# Substitutions in a nanobody designed against a Chloroflexota SDR family oxidoreductase

The binder covered a surface built mainly from helices and loops, where aromatic and aliphatic side chains lay among charged residues and exposed backbone. This surface belonged to an SDR family NAD(P)-dependent oxidoreductase from Chloroflexota, and the binder was a 125-residue nanobody (VHH). All structures and changes in binding were computed, and none was measured experimentally.

Target sequence: MQPTIIITGASRGLGAATARQLAQLGANLVLNARSERLLTALAHEINEQGGQALAVAGDVSQPAVCDALVAAALETFGGVDTLINNAAVLEPIASIAETDVRAWRRHIDINLIGPYLLTRAALPSLRERHGRVINVSSGAAVSVLAGWSAYCASKAALNQLSASVALEEPDVTSLAVRPGKVDTDMQAVLRQAGATGMASADHRRFVQHFEKGELLPPERPAAALAALALAAPHDWSGQFISWNDPQVQMLVQSRIKD

Starting nanobody: QVQLVESGGGSVQAGGSLRLSCAASGKNFSIVFPGWFRQAPGKEREGVAALRQLEGETYYADSVKGRFTVSLDNAKNTVYLQMNSLKPEDTALYYCAALVVELGSKGRSKASEYWGQGTQVTVSA

Modelled complex:
Amino acid sequence: MQPTIIITGASRGLGAATARQLAQLGANLVLNARSERLLTALAHEINEQGGQALAVAGDVSQPAVCDALVAAALETFGGVDTLINNAAVLEPIASIAETDVRAWRRHIDINLIGPYLLTRAALPSLRERHGRVINVSSGAAVSVLAGWSAYCASKAALNQLSASVALEEPDVTSLAVRPGKVDTDMQAVLRQAGATGMASADHRRFVQHFEKGELLPPERPAAALAALALAAPHDWSGQFISWNDPQVQMLVQSRIKD
Amino acid sequence: QVQLVESGGGSVQAGGSLRLSCAASGKNFSIVFPGWFRQAPGKEREGVAALRQLEGETYYADSVKGRFTVSLDNAKNTVYLQMNSLKPEDTALYYCAALVVELGSKGRSKASEYWGQGTQVTVSA
């Protein structure tokens, strides 16, 4: 039986890489992102290669979008086996005293309320299918950085939401995952900070000095997310784990061999 | 404006230890990706160690793994490089460098790269 997986934030970066890998592994996909054009192009690419993907554009902070995602999975594929909460923003980046209140609220709506709404909507199907919730978190969940209060707060809260789901839903496996460094992290910082194309090139050169030989495209963290989405053991429910933990990498290797 | 000032360099015998410090000063900023570079005479500058704040991951050149440790004290805005088991090959001018976000009003922040002037480390046989 082919698993059905909902992925938010799927149009670029880690989300897109994870979607492509899951499609290659035979999963049915319901893809979400705010950019309809990029999302539709990804679904088309997957379907042209023999996969099964639906694009459902929208803002996960809206209950109607979350309901539509679950409805699409139910109507087309018969249920939801895994939910990957990957959609996120970094802005606002400012001292707490100087943040735009509306931007700070919007950040929480996307990074925390969205995963809550979509998890809530998917839980009946996840429970029935002994499914999984994979919450893409961050090191910011357990550390702070001046100017990043919204991101740190939302990721810390996401970890607690993930653990709460694990506690309340014994038939569901709920994980918070630290995705590691991907090339797009610095692009997000540059966009948030208003960097220009020239400044972006300078920042990429700086990063590359330390990440030569370890500068990974999103495919390796995506392989970890894909393996977790398909096969994370229930014993791990409630944990905050890293993409490169030895146990996760062993799971990746077992999926490749099988 | 943000300034990075290194200290802690000096001369030491092979097998010894030094700790480099890099104090970041300025108004309303956060250090996102601090690191250390070094340049030996006649050689190209190379990355030595770095710490990626948001993901909490560290990077080390193969030549220093297990001997050097990078860390950041956010309260003091100071980046450290603990250098143990020093070898003559570690002799170089060591630079602190970082990607920094200068925090602005109402979400108007700027990401910039800053470099210190360098501090000399000399390791004698």

Residues were numbered sequentially along each chain, without an antibody numbering scheme. Every substitution was in the nanobody, and each design was compared with the parent sequence, the best one obtained up to that point.

## Design 1: L54D + A111S

In CDR2, L54 lay against target L145 and W148, while its backbone hydrogen-bonded to that of target G139 and A140. A111, in CDR3, only grazed target V189, L190 and A193. Together, the substitutions were predicted to be severely damaging, and the complex could not be modelled reliably. A carboxylate in a hydrophobic site probably paid for shedding water without gaining a partner, although A111S may have contributed.

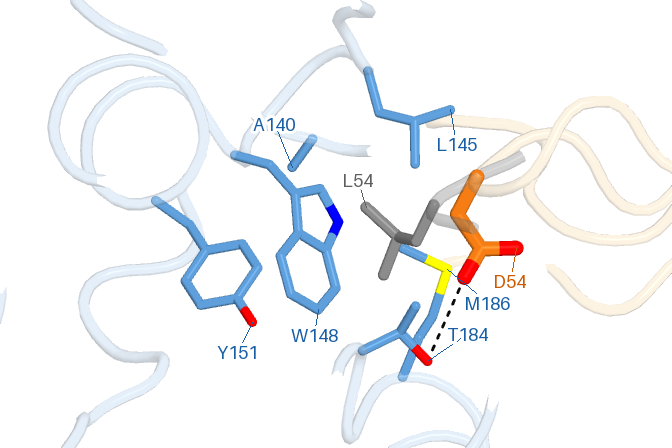
Position 54 in the L54D substitution near target A140, L145 and W148, with the old side chain gray, the new one orange and target residues blue. These views use one predicted model apiece and draw its polar contacts as dashes; the text counts only contacts that most of the models share.

## Design 2: L99R + V101A

L99 of CDR3 rested on target M186, H203 and F206, and V101 made marginal contact with target I93 and V189. This pair was expected to reduce affinity sharply. No dependable binding mode emerged. Placing a charge against methionine and phenylalanine was the likelier cause, but the substitutions were not tested separately.

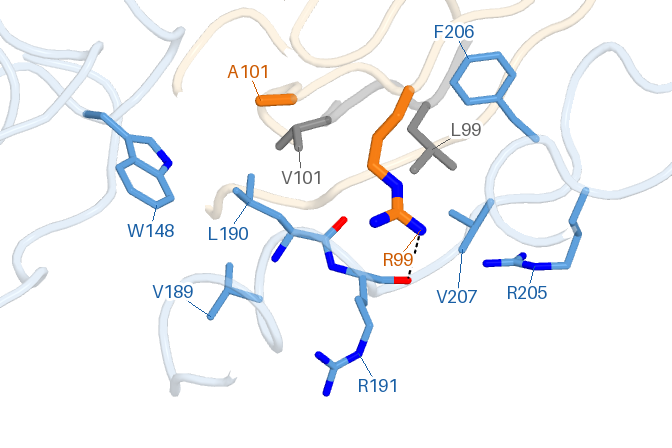
L99R + V101A, shown with target residues including W148, V189, L190 and F206.

## Design 3: S30R

The CDR1 residue S30 sat against target L145 and A146 and hydrogen-bonded to the A146 backbone. Arginine here was computed to be highly unfavorable, leaving the nanobody's placement uncertain. Serine's short hydroxyl can reach a backbone group at close quarters, where a long, charged side chain presumably did not fit.

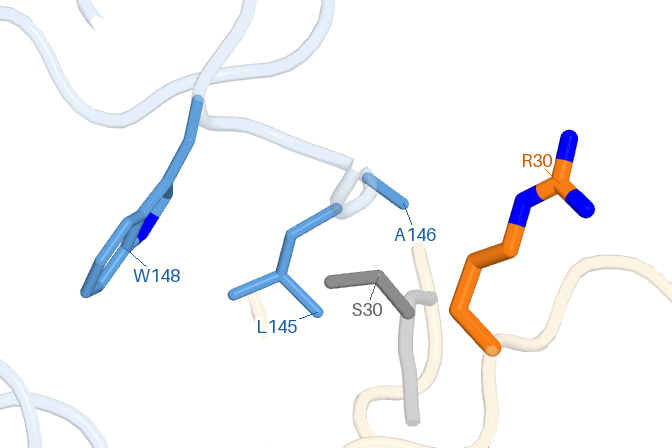
S30R beside target L145, A146 and W148.

## Design 4: A50F

A50, in CDR2, touched target F210. Phenylalanine was predicted to be tolerated, with no clear gain, and was not retained. The new ring met target F206 and H209, and the nanobody shifted. Framework E44 and R45 formed salt bridges with target R205 and D202, respectively, while contacts of binder F37 with target F210 and binder R52 with target K181 disappeared. Gains and losses apparently cancelled.

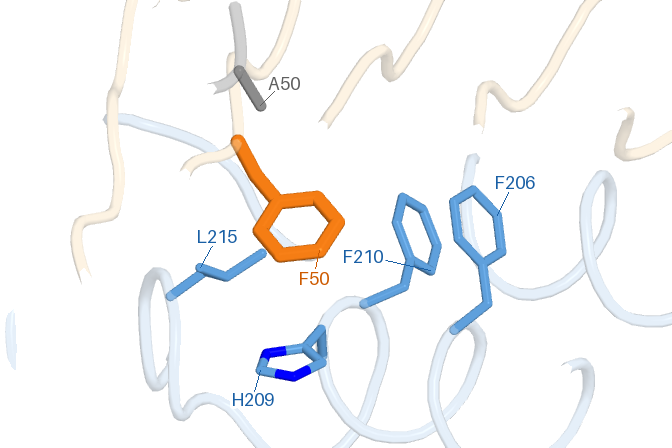
A50F with target F206, H209, F210 and L215.

## Design 5: L103R

L103 of CDR3 lay on the target loop at A146 and G147. Its replacement was predicted to be strongly deleterious, and no credible complex was obtained. Alanine and glycine offer a compact, uncharged surface, which probably suited leucine but could not compensate for a confined guanidinium group.

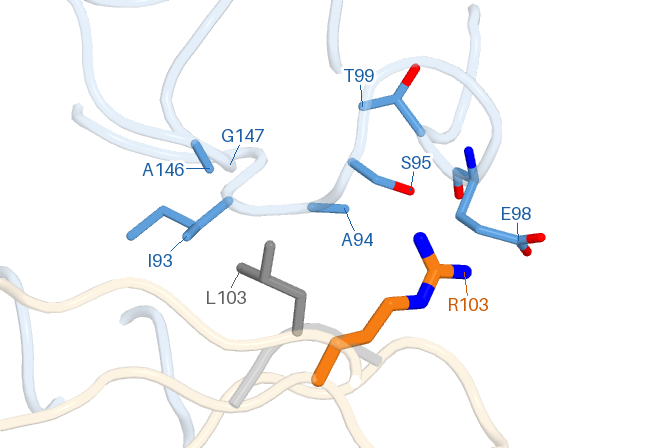
L103R laid onto the earlier design's pose, with target I93, A94, E98, A146 and G147.

## Design 6: S105P

S105, also in CDR3, only brushed target E98. The proline design ranked better and became the parent sequence. P105 remained peripheral, but binder G107 gained a main-chain hydrogen bond with target E98, and binder L103 reached target A94. Binder L54 exchanged its backbone bond to target A140 for a packing contact. Because proline restricts backbone rotation, it may have held CDR3 in a shape that presented its neighbors well.

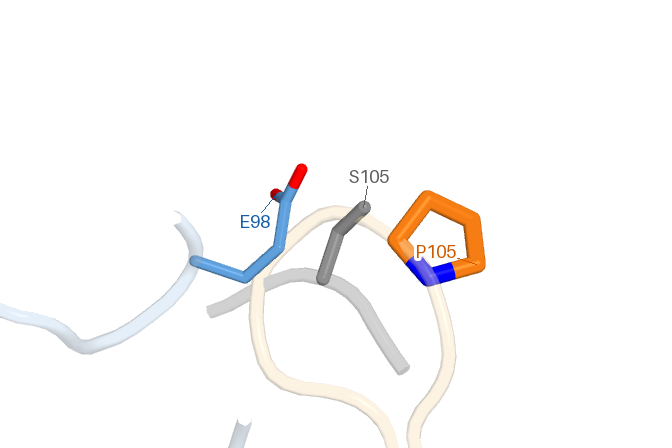
S105P next to target E98.

## Design 7: G56K

G56 in CDR2 had no persistent contact with the target. Lysine was predicted to be neutral, so the parent sequence was kept. K56 touched target G139 and S143 and made a backbone hydrogen bond to target R178, while binder L54 recovered its bond to target A140. The position evidently had room, but the added charge found no acidic partner.

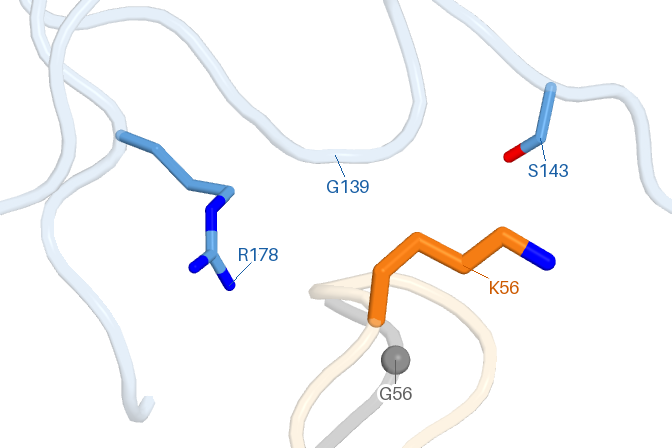
G56K with target G139, S143 and R178.

## Design 8: G35F + E113Y

G35 of CDR1 made only slight contact with target F210. E113 of CDR3 leaned on target F206 and formed a salt bridge with target R205, though it also lay near acidic D202. The design ranked far worse. F35 met target F206 and Y113 met target H203, but the R205 salt bridge was gone, as were the contact of binder F37 with target H209 and the bond from binder E55 to the target G139 backbone. The added bulk may have disturbed the wider fit, though neither substitution could be blamed individually.

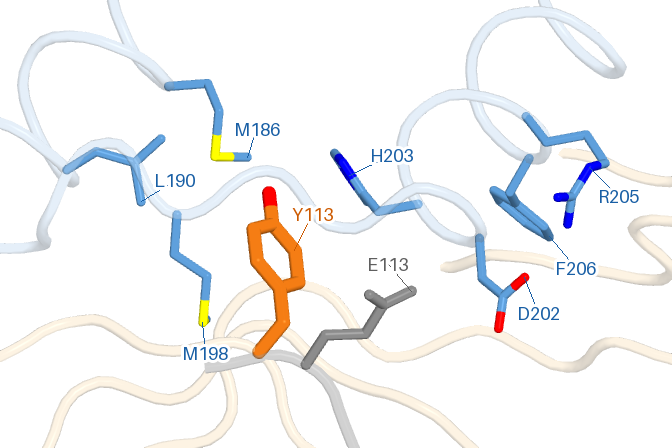
E113Y near target D202, H203, R205 and F206.

## Design 9: R52I + E55H

In CDR2, R52 contacted target K181 and M186 and formed a salt bridge with target E211. E55 hydrogen-bonded to target S138 and the G139 backbone, and made a backbone bond to target R178. The combination was computed to be unfavorable. I52 touched target V182, while H55 kept the R178 bond, lay against target K181 and hydrogen-bonded to target D185. Losing the bonds to S138 and G139, for which a carboxylate is a good acceptor, was a plausible cost, but the effect of R52I was not separated.

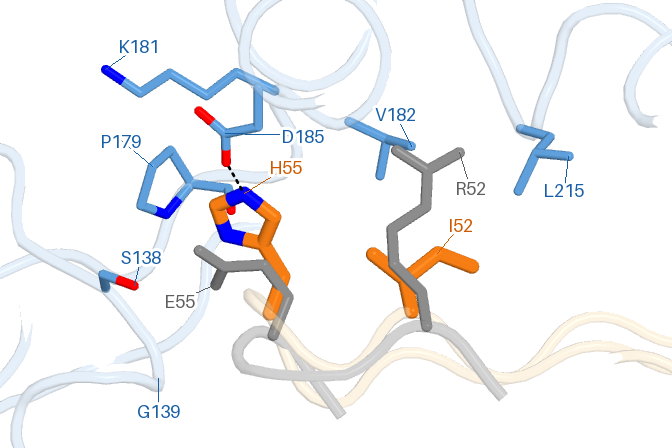
R52I + E55H with target S138, G139, K181, V182 and D185.

## Design 10: S112T

S112 in CDR3 lay at the edge of the interface, just reaching target M198. Threonine was expected to leave affinity essentially unchanged and was not adopted. T112 made no lasting target contact, so its extra methyl group presumably had little to act on.

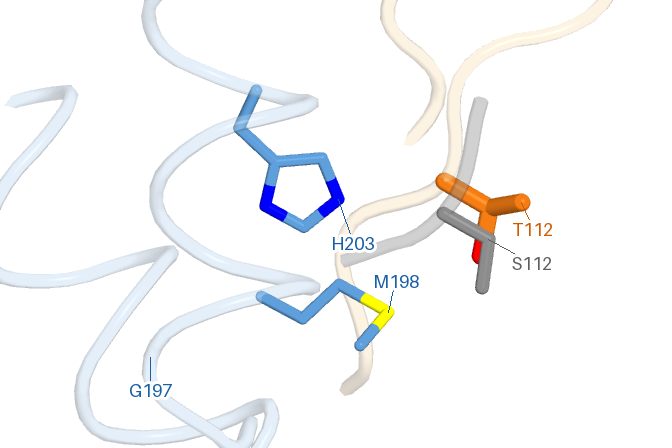
S112T near target G197, M198 and H203.

## Design 11: R52D

This substitution reversed the charge of R52, which touched target K181 and M186 and paired with target E211. It was predicted to be beneficial and was carried forward. D52 contacted target V182, despite giving up the salt bridge and approaching the like charge of target D185. Binder F33 gained contacts with target V182 and D185, and binder V32 with target L145, while binder L54 and F37 lost some packing. The contacts of D52 itself did not explain the gain; a shorter side chain may have let CDR1 settle closer. If so, any similar benefit from isoleucine in design 9 was outweighed.

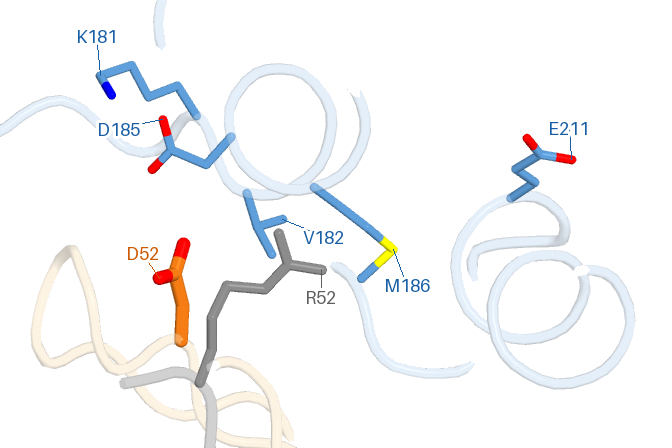
R52D with target K181, V182, D185, M186 and E211.

## Design 12: L54F

L54 now lay against target W148 and D185, with backbone hydrogen bonds to target S138 and A140. Phenylalanine was expected to reduce affinity greatly. The ring touched target A140, L145, W148, Y151 and C152, but the backbone bonds were lost, and binder V32 separated from target L145 and W148. Taken with design 1, this suggested a site that required leucine's size and shape as well as its hydrophobicity.

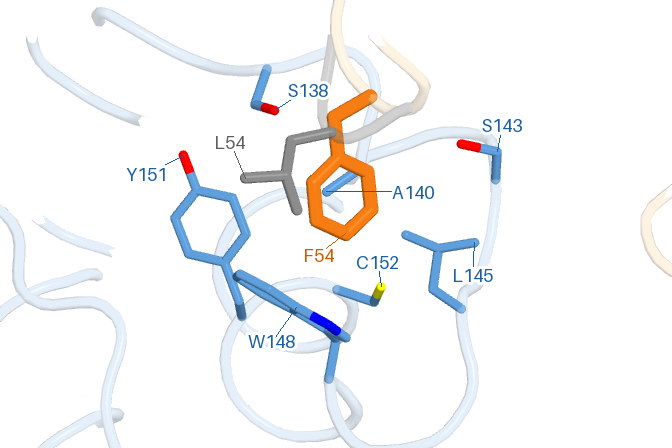
L54F among target A140, L145, W148, Y151 and C152.

## Design 13: G56K

In the parent sequence containing D52, G56 made a backbone hydrogen bond to target R178. Lysine was again predicted to be tolerated without benefit, and glycine was retained. K56 touched target S143 but lacked the R178 bond. Binder F37 regained target F210 while binder F33 lost target V189 and F206, changes that seemed to balance.

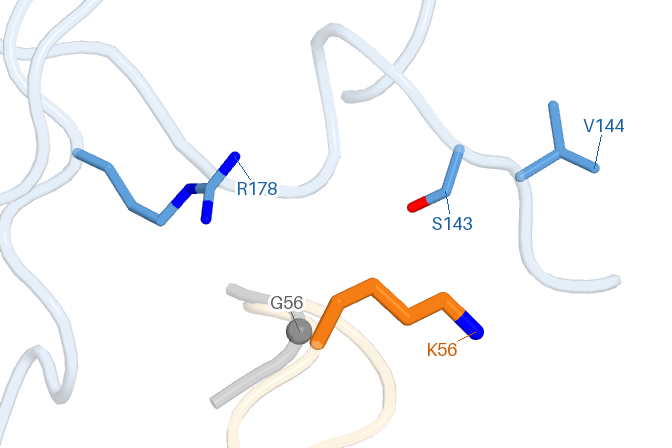
G56K with target S143, V144 and R178.

## Design 14: E57D + K106R

E57 of CDR2 lay against target R178 and W243, forming a salt bridge with the former and a hydrogen bond with the latter. K106 of CDR3 made a backbone hydrogen bond to target E98. The pair was predicted to be advantageous, and both substitutions entered the parent sequence. D57 preserved the salt bridge and hydrogen bond and added a bond to target N244, while R106 bonded as lysine had. Some hydrophobic contacts were lost elsewhere. The shorter acid may have fitted this polar site more closely, but its contribution was not isolated.

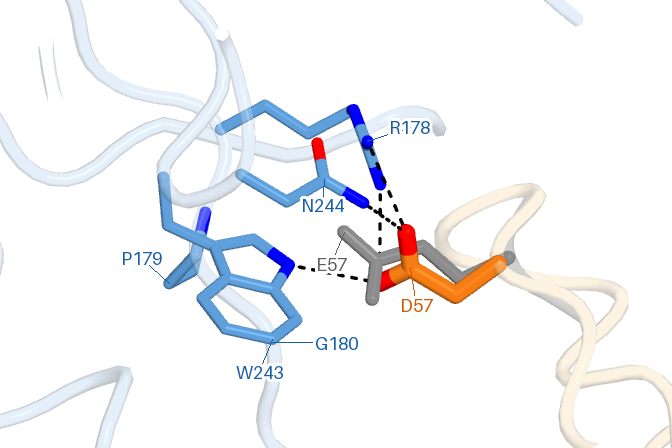
E57D with target R178, W243 and N244.

## Design 15: D57Y

D57 held the salt bridge with target R178 and hydrogen bonds to target W243 and N244. The tyrosine design ranked worse. Y57 spread across target R178 to G180 and S242 to N244 and hydrogen-bonded to R178, but could not pair with its charge. Broader contact apparently did not repay the lost polar interactions.

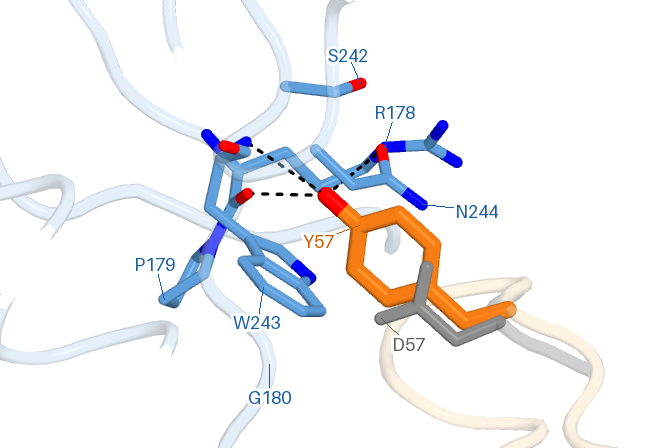
D57Y with target R178, P179, G180, S242, W243 and N244.

## Final sequence

Design 14 was the best overall. It carried R52D + E57D + S105P + K106R and ranked far better than the starting nanobody, with a confidently modelled interface.

Final nanobody: QVQLVESGGGSVQAGGSLRLSCAASGKNFSIVFPGWFRQAPGKEREGVAALDQLEGDTYYADSVKGRFTVSLDNAKNTVYLQMNSLKPEDTALYYCAALVVELGPRGRSKASEYWGQGTQVTVSA

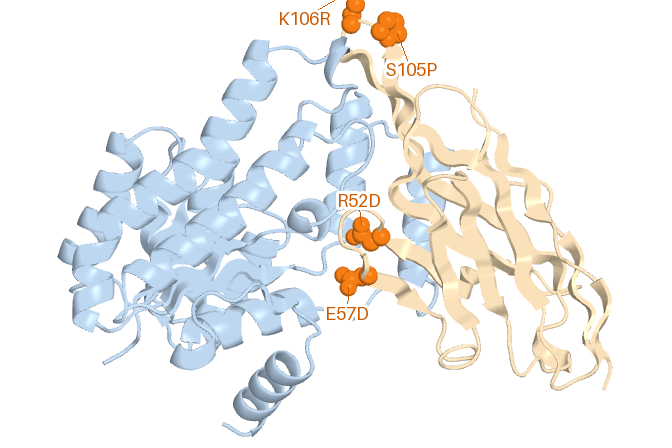
The whole final complex, with the target pale blue, the binder pale orange and side chains that differ from the start as orange spheres.

## What the predictions favored at this surface

Along the target loop from L145 to W148, the predictions favored a close, uncharged fit: a small hydrogen-bonding serine at binder position 30 and leucines at 54 and 103. Target F206, H209 and F210 were covered by binder F37, A50, L99, E113 and W115, and further aromatic bulk nearby brought no predicted gain.

The polar part of the site was best served by acidic side chains, with binder E55 bonding to target S138 and G139, and binder D57 to target R178, W243 and N244. Aspartate was preferred to arginine at binder position 52, beside target V182. Proline at binder position 105 was favored, probably for shaping CDR3 against target A94 and E98, whereas positions 56 and 112 were indifferent to the substitutions tried.

The predictions argued against arginine at binder positions 30 and 103 and, less directly, against charge at 54 and 99. They also disfavored aromatic rings at 54 and 57, where wider contact came at the expense of hydrogen bonds or a salt bridge.